Engineer: The target is a NUDIX hydrolase from an unclassified Cognatishimia.

Target sequence: MSVGPTPGAIAMLLHAGQFLLVKRGKDPGRGLWGFPGGHVEPGETATQAALRELTEETGVHAKALGVLTELTVKLHDSDGRVTHNYRIKAIACVYQSGTPVAADDAAAAEWVRSEDLLHGTRPLHPDVIAVARLRLEQDWG

Starting minibinder: GMGVSITIKVPEDLSEPAREFLRLLVKAMERILEKIIDKGDDDDDFIFWLALQLAFALYIEFLYERREERRRRRQ

In silico complex, binder last:
């Protein structure tokens, strides 16, 4: 039997060649960088959730362009039962107003050049990024 | 231990090399997330947050591969 999906959304706001990222301000994972985002609440679309989370975490206002991609992540136990089922949409956003000021849930908010992200900088957990880089270098080099 | 499976929606017009690269990347990310969970970082809020970030990371790697594919084809 499948667990019903838990919907989530992230806001991918690109402005002047830079993506807006936030630093996670709570444990576990305190200090990790990522895109603004969170759960889609009852009565919201994924687009509405992404824009709401963006403003709550950074004070920046944006307009949505559309869904870039959709990802499903399922976790299952040793018996093969699905215990978690996340359905995540990445929402492309266009800057409208505001200067990033980190909110309570975010320890910092920063514009990061898209080139740094495209050529090797990833907003994953540092241990995940470090392992992925090492594995990719070994597996493909 | 806990297993992870990841599915991504991809454009229908991807070349086979691009599709294969994406399959390999997805498998690597499944493995990495499994290792993080096995280390005891199984808090539901944190796992959900990681899932959000995986969607971004996968998309960025997908964009990079499409740029490299277009560059190779123009040669």
């Amino acid at each position: 039997m499948s667990v019903g999906p838990t919907p989530g959304a992230i806001a991918m706001l690109l402005h002047a060649g830079q993506f807006l990222l936030v630093k996670r301000g709570k444990d576990p994972g305190r200090g990790l960088w990522g895109f603004p985002g969170g759960h889609v609440e009852p009565g919201e679309t994924a687009t509405q959730a992404a824009l709401r989370e963006l403003t709550e975490e950074t004070g920046v206002h944006a307009k949505a362009l559309g869904v870039l991609t959709e990802l499903t992540v399922k976790l299952h136990d040793s018996d093969g039962r699905v215990t978690h089922n996340y359905r995540i949409k990445a929402i492309a956003c266009v800057y409208q107003s505001g200067t990033p000021v980190a909110a309570d849930d975010a320890a910092a908010a920063e514009w990061v050049r898209s080139e740094d992200l495209l050529h090797g900088t990833r907003p994953l957990h540092p241990d995940v990024i470090a392992v992925a880089r090492l594995r990719l270098e070994q597996d493909w080099g | 231990g806990m297993g992870v499976s990841i599915t991504i929606k991809v454009p229908e017009d991807l070349s086979e090399p691009a599709r294969e690269f994406l399959r390999l990347l997805v498998k690597a990310m499944e493995r990495i997330l499994e290792k993080i969970i096995d280390k005891g970082d199984d808090d539901d809020d944190f796992i959900f947050w990681l899932a959000l970030q995986l969607a971004f990371a996968l998309y960025i790697e997908f964009l990079y591969e499409r740029r490299e594919e277009r560059r190779r084809r123009r040669q």

Analyst: All structures and outcomes here are computed predictions about the binding interface, not measurements.

Engineer: The first mutant changes the binder's threonine 7 to aspartate, valine 10 to leucine and isoleucine 47 to valine. What happens?

Analyst: Thr7 pairs backbones with target Thr72, Val10 has no stable contact, and Ile47 grazes target Leu75 and Tyr86. Predicted affinity falls, so the starting design remains the current lead. Asp7 keeps the pairing, Leu10 adds no contact, and Val47 packs against the same residues. Aspartate's poor fit in strands may matter, but the contacts don't explain the drop.

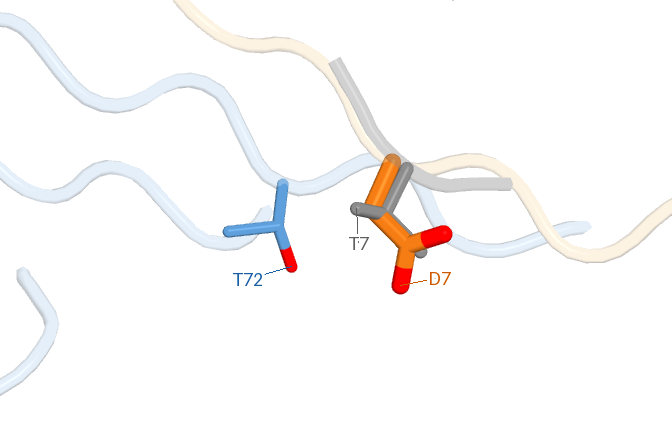
Threonine 7 to aspartate beside target Thr72, with the old side chain gray, the new one orange and target residues blue. Only one of the repeated predictions is pictured each time, with dashes for its possible hydrogen bonds; the text follows the consensus of the predictions, so the two can differ.

Engineer: What about valine 4 to leucine with phenylalanine 46 to isoleucine?

Analyst: Val4 rests on target Leu75, and Phe46 on target Pro28, Gly29 and His125. Predicted affinity falls sharply. Leu4 keeps its contact, but Ile46 reaches only Pro28. The binder shifts, and its Asp45 loses salt bridges to target Arg24 and Lys26. The broad ring may help seat this helix, though neither mutation is isolated.

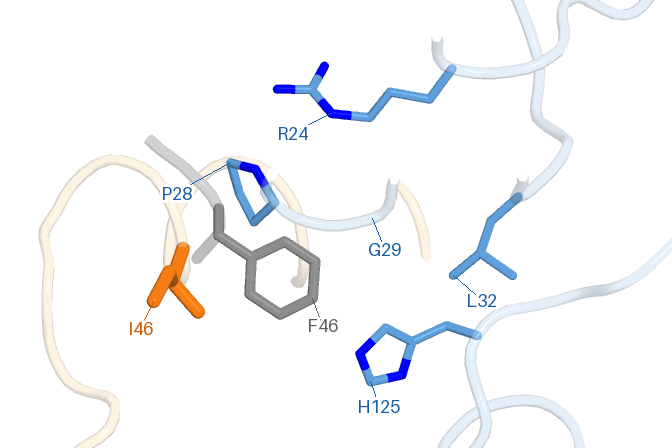
Phenylalanine 46 to isoleucine near target Pro28, Gly29 and His125.

Engineer: And methionine 2 to serine, aspartate 44 to tyrosine and tryptophan 49 to glutamine?

Analyst: On the target, Met2 touches Leu75, Asp44 hydrogen-bonds to His84, and Trp49 lies against Arg24 and Leu32. The result is a large fall in predicted affinity. Ser2 bonds to the His76 backbone, Tyr44 packs against His84, and Gln49 bonds to Arg24 but misses Leu32. Binder Asp45 again loses its salt bridges, and the new hydrogen bonds probably cannot make up the losses.

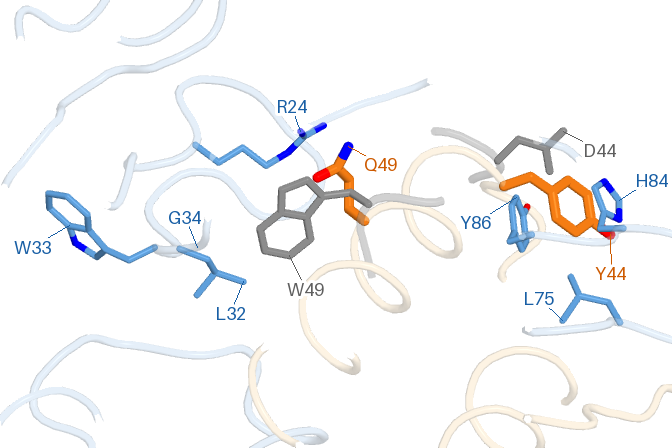
Tryptophan 49 to glutamine and aspartate 44 to tyrosine, with target Arg24, Leu32, His84 and Tyr86.

Engineer: Take methionine 2 to tyrosine, alanine 57 to valine and tyrosine 59 to threonine.

Analyst: Met2 sits on target Leu75, Ala57 has no lasting partner, and Tyr59 touches target Met12 and Leu68. Predicted affinity rises, making this the current lead. Tyr2 meets target Asp77, and Val57 reaches target Val128. Thr59 keeps the old contacts, adds Thr69 and Ala90, and hydrogen-bonds to Thr69. Both second-helix changes plausibly improve the fit, but the credit belongs to the group.

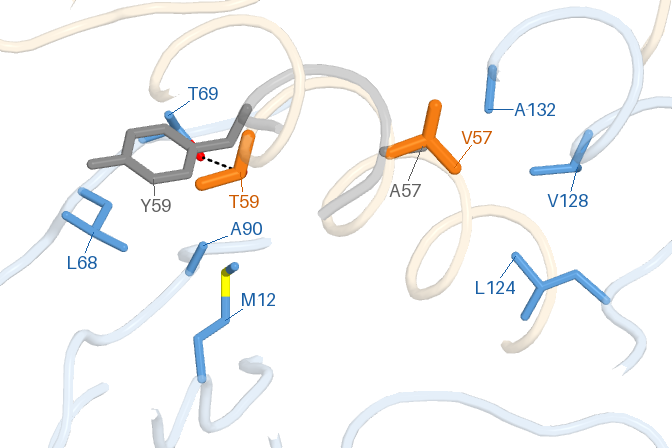
Tyrosine 59 to threonine and alanine 57 to valine, with target Met12, Leu68, Thr69, Ala90 and Val128.

Engineer: From there, leucine 25 to asparagine, lysine 35 to arginine and threonine 59 to aspartate?

Analyst: Leu25 touches target Val131, Lys35 forms a salt bridge with target Asp127, and Thr59 sits as just described. Predicted affinity falls. Asn25 and Arg35 lose their partners, while Asp59 keeps the Thr69 hydrogen bond with less packing. A charge may be unwelcome beside Met12 and Leu68, though any of these changes could be responsible.

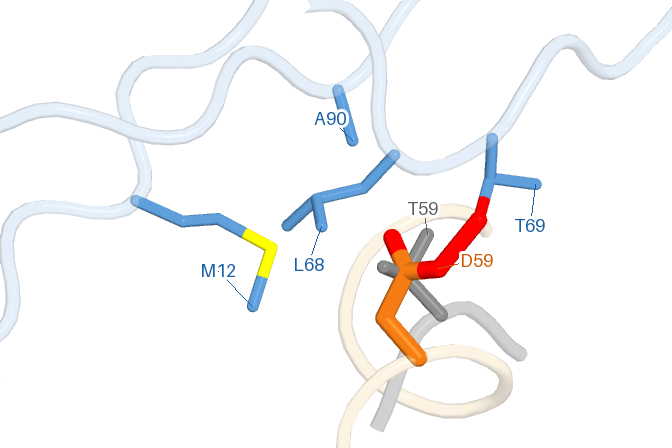
Threonine 59 to aspartate among target Met12, Leu68, Thr69 and Ala90.

Engineer: How about glycine 3 to arginine and proline 17 to arginine?

Analyst: Gly3 pairs backbones with target His76, while Pro17, in the first helix, makes no regular contact. Predicted affinity rises, and both mutations join the current lead. Arg3 keeps the pairing, Arg17 stays off the target, and binder Tyr2 gains target Leu75 and His84. Replacing flexible glycine may steady the strand.

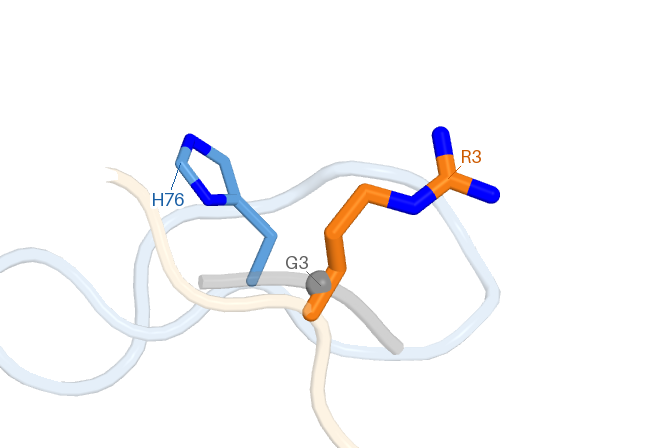
Glycine 3 to arginine beside target His76.

Engineer: Next is lysine 9 to arginine, aspartate 43 to tyrosine and leucine 52 to alanine.

Analyst: Lys9 has a backbone bond and salt bridge to target Glu70, Asp43 has no stable partner, and Leu52 touches target Ile10 and Ile88. Predicted affinity holds level, so the current lead stays. The binder repositions: Arg9 loses the salt bridge, Tyr43 reaches target Leu75 and His84, and Ala52 trades Ile88 for Phe35. Gains and losses may cancel.

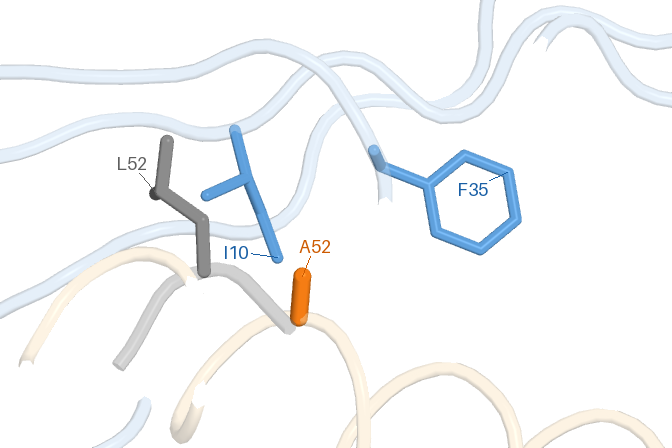
Leucine 52 to alanine near target Ile10 and Phe35, with the old binder overlaid on the new pose.

Engineer: And leucine 52 to methionine with phenylalanine 56 to glycine?

Analyst: Leu52 lies on target Ile10 and Ile88, and Phe56 on target Phe35 and Leu124. Here predicted affinity rises, and the pair enters the current lead. Met52 keeps those contacts and adds target Gly37 and Gly38, while Gly56 only brushes the surface. Flexible methionine may fit better, or removing the ring may relieve crowding; the two cannot be separated.

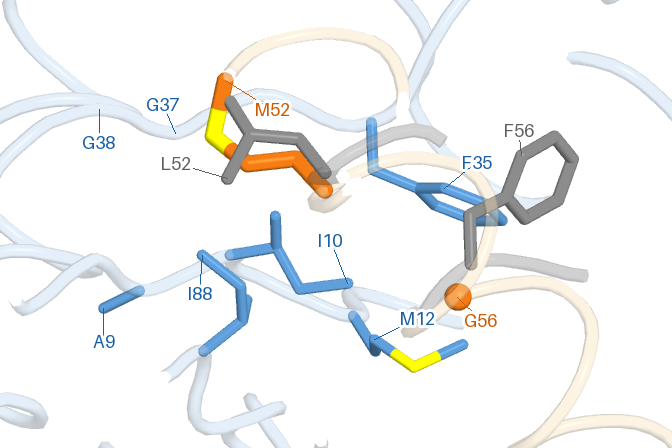
Leucine 52 to methionine and phenylalanine 56 to glycine, with target Ile10, Phe35, Gly37, Gly38 and Ile88.

Engineer: What about glycine 1 to serine and aspartate 43 to glycine?

Analyst: Gly1 skims target His76, Asp77 and Ser78, and Asp43 now touches target Pro28. Predicted affinity barely moves. Ser1 is equally peripheral and Gly43 loses Pro28, suggesting that contact matters little.

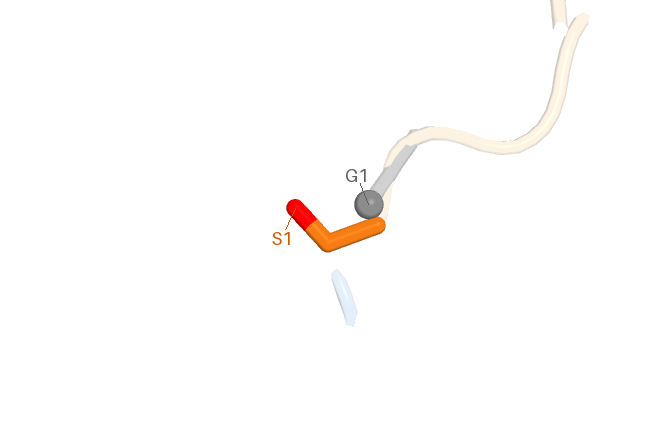
Glycine 1 to serine, with no target residue close enough to draw.

Engineer: Glycine 1 to serine again, with glutamate 68 to arginine?

Analyst: Gly1 is at the fringe, and Glu68 has no consistent partner. Predicted affinity is essentially unchanged. Neither replacement engages the target further, which probably explains why the charge reversal is tolerated.

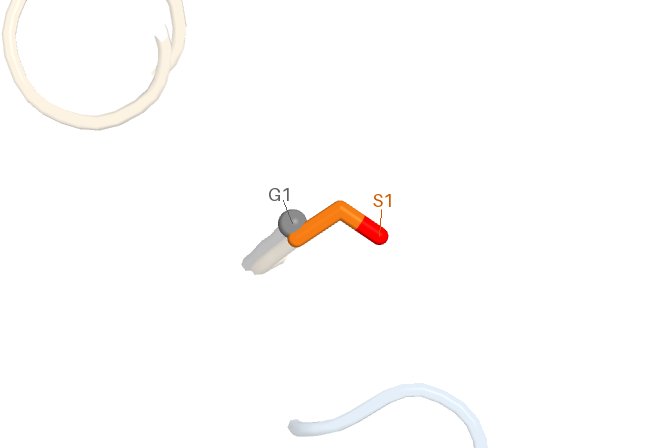
Glycine 1 to serine, without any target residue near enough to show.

Engineer: Suppose we combine valine 4 to tryptophan and tryptophan 49 to glutamine.

Analyst: Val4 touches target Leu75, and Trp49 covers target Arg24 and Leu32. Predicted affinity falls. Trp4 spreads onto target Val73 and Lys74, but other contacts along the binder's strand disappear, and Gln49 again misses Leu32. Both Gln49 mutants fare worse, which suggests the ring matters without isolating it.

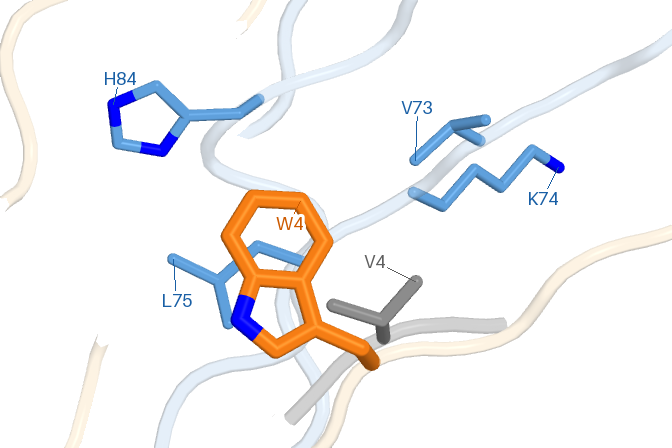
Valine 4 to tryptophan beside target Val73, Lys74 and Leu75.

Engineer: Leucine 25 to phenylalanine and alanine 51 to serine?

Analyst: Leu25 meets target Val131, while Ala51 nestles against target Val73, Tyr86 and Ile88. There is little change in predicted affinity. Phe25 adds target Arg135 and Ser51 loses Ile88, possibly an even trade.

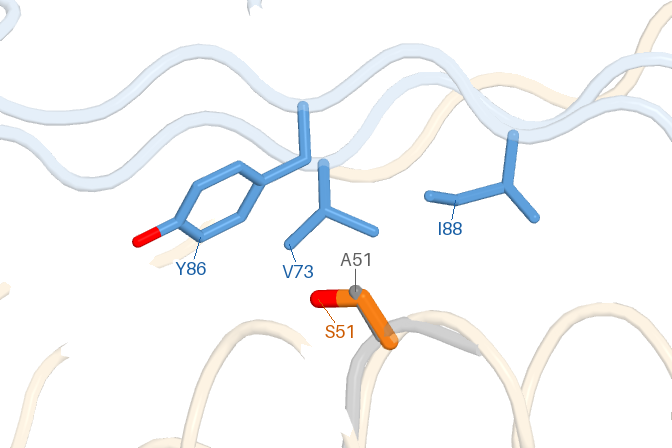
Alanine 51 to serine among target Val73, Tyr86 and Ile88.

Engineer: Consider methionine 29 to arginine, phenylalanine 48 to leucine and alanine 55 to phenylalanine.

Analyst: On the target, Met29 touches Val131, Phe48 spans Gly8, Gly38, His39, Tyr86 and Ile88, and Ala55 faces Leu71 and Ile88. Predicted affinity falls steeply. Arg29 loses Val131, Leu48 loses both glycines, and Phe55 presses against much more of the target's sheet. That may reflect crowding, and a flat ring probably covers glycines better than leucine does, but the blame cannot be divided.

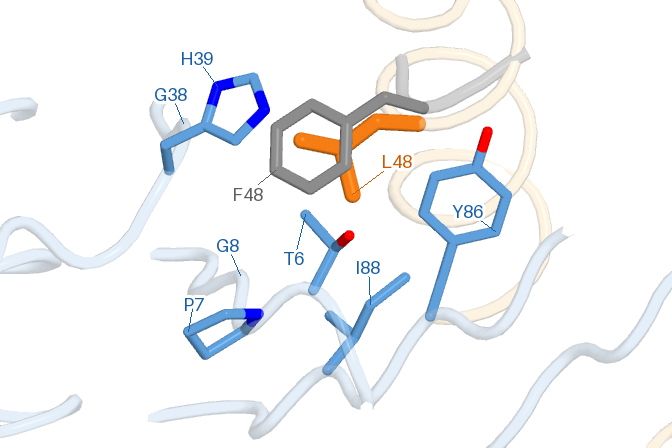
Phenylalanine 48 to leucine near target Gly8, Gly38, His39, Tyr86 and Ile88.

Engineer: How does isoleucine 8 to tryptophan with methionine 29 to leucine fare?

Analyst: Ile8 lies on target Thr69 and Leu71, and Met29 on target Val131. Predicted affinity stays about the same. Trp8 keeps both partners and Leu29 moves to target Val128, so hydrophobic alternatives seem acceptable.

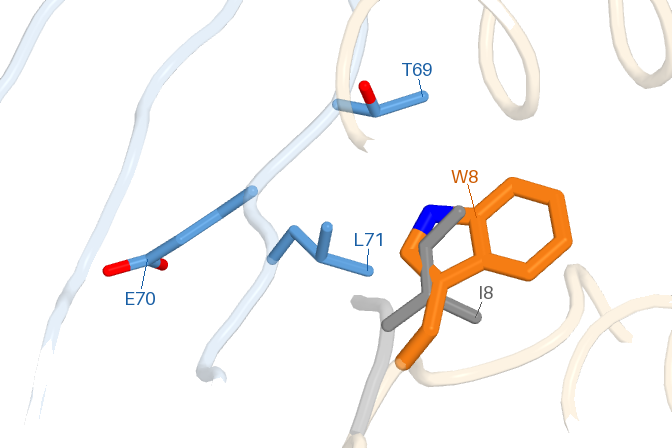
Isoleucine 8 to tryptophan beside target Thr69, Glu70 and Leu71.

Engineer: And isoleucine 8 to methionine with tyrosine 64 to tryptophan?

Analyst: Ile8 sits as before, while Tyr64 packs against and hydrogen-bonds to target Trp140. Again predicted affinity is level. Met8 preserves the contacts, and Trp64 exchanges the hydrogen bond for packing against target Arg135, perhaps of similar value.

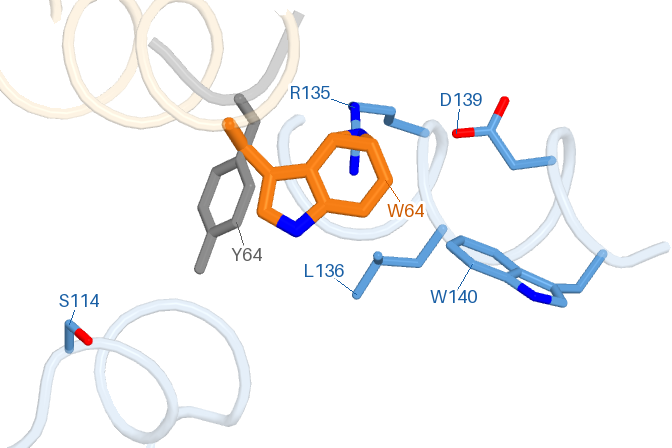
Tyrosine 64 to tryptophan near target Arg135 and Trp140.

Engineer: What about tyrosine 2 to isoleucine and arginine 3 to lysine?

Analyst: Tyr2 touches target Leu75, Asp77 and His84, and Arg3 both pairs with and rests on target His76. No real change in predicted affinity follows. Ile2 retains only Leu75 and Lys3 only the backbone pairing, so the extra contacts appear dispensable.

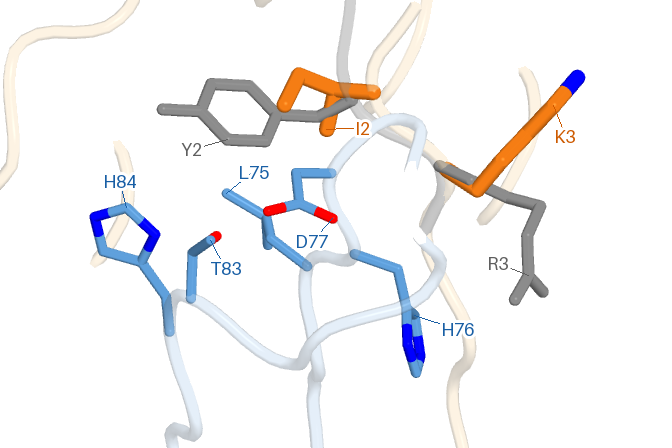
Tyrosine 2 to isoleucine and arginine 3 to lysine, with target Leu75, His76, Asp77 and His84.

Engineer: Which design comes out best?

Analyst: The lead that gained Met52 and Gly56, which also carries Tyr2, Arg3, Arg17, Val57 and Thr59. Its interface is confidently modelled, and its predicted affinity is far above the start.

Final sequence: GYRVSITIKVPEDLSERAREFLRLLVKAMERILEKIIDKGDDDDDFIFWLAMQLAGVLTIEFLYERREERRRRRQ

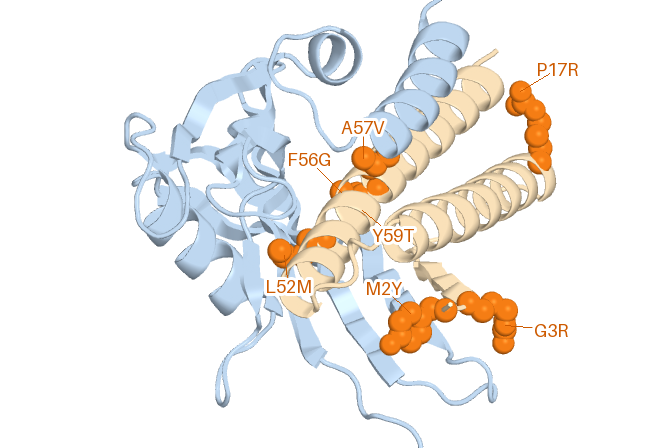
The final complex, with the target pale blue, the binder pale orange and side chains that differ from the start as orange spheres.

Engineer: So what does this target want from a binder?

Analyst: The predictions favor a strand whose residues 3, 5, 7 and 9 pair backbones with target His76, Lys74, Thr72 and Glu70, with hydrophobic side chains between them. Binder position 8 accepts varied sizes, while both mutants enlarging Val4 do worse.

Along the binder's second helix, they favor Asp45 beside target Arg24 and Lys26, aromatics at 46, 48 and 49, and flexible methionine at 52 paired with glycine at 56. Small side chains suit 51 and 55, valine at 57 reaches target Val128, and threonine at 59 bonds to target Thr69. In the first helix, hydrophobic residues at 25 and 29 cover target Val131.

The predictions argue against shrinking those aromatics, adding bulk at 55, or placing polar residues at 25 and 29 or a charge at 59. Because every mutant combines changes, these single-position preferences remain inferences.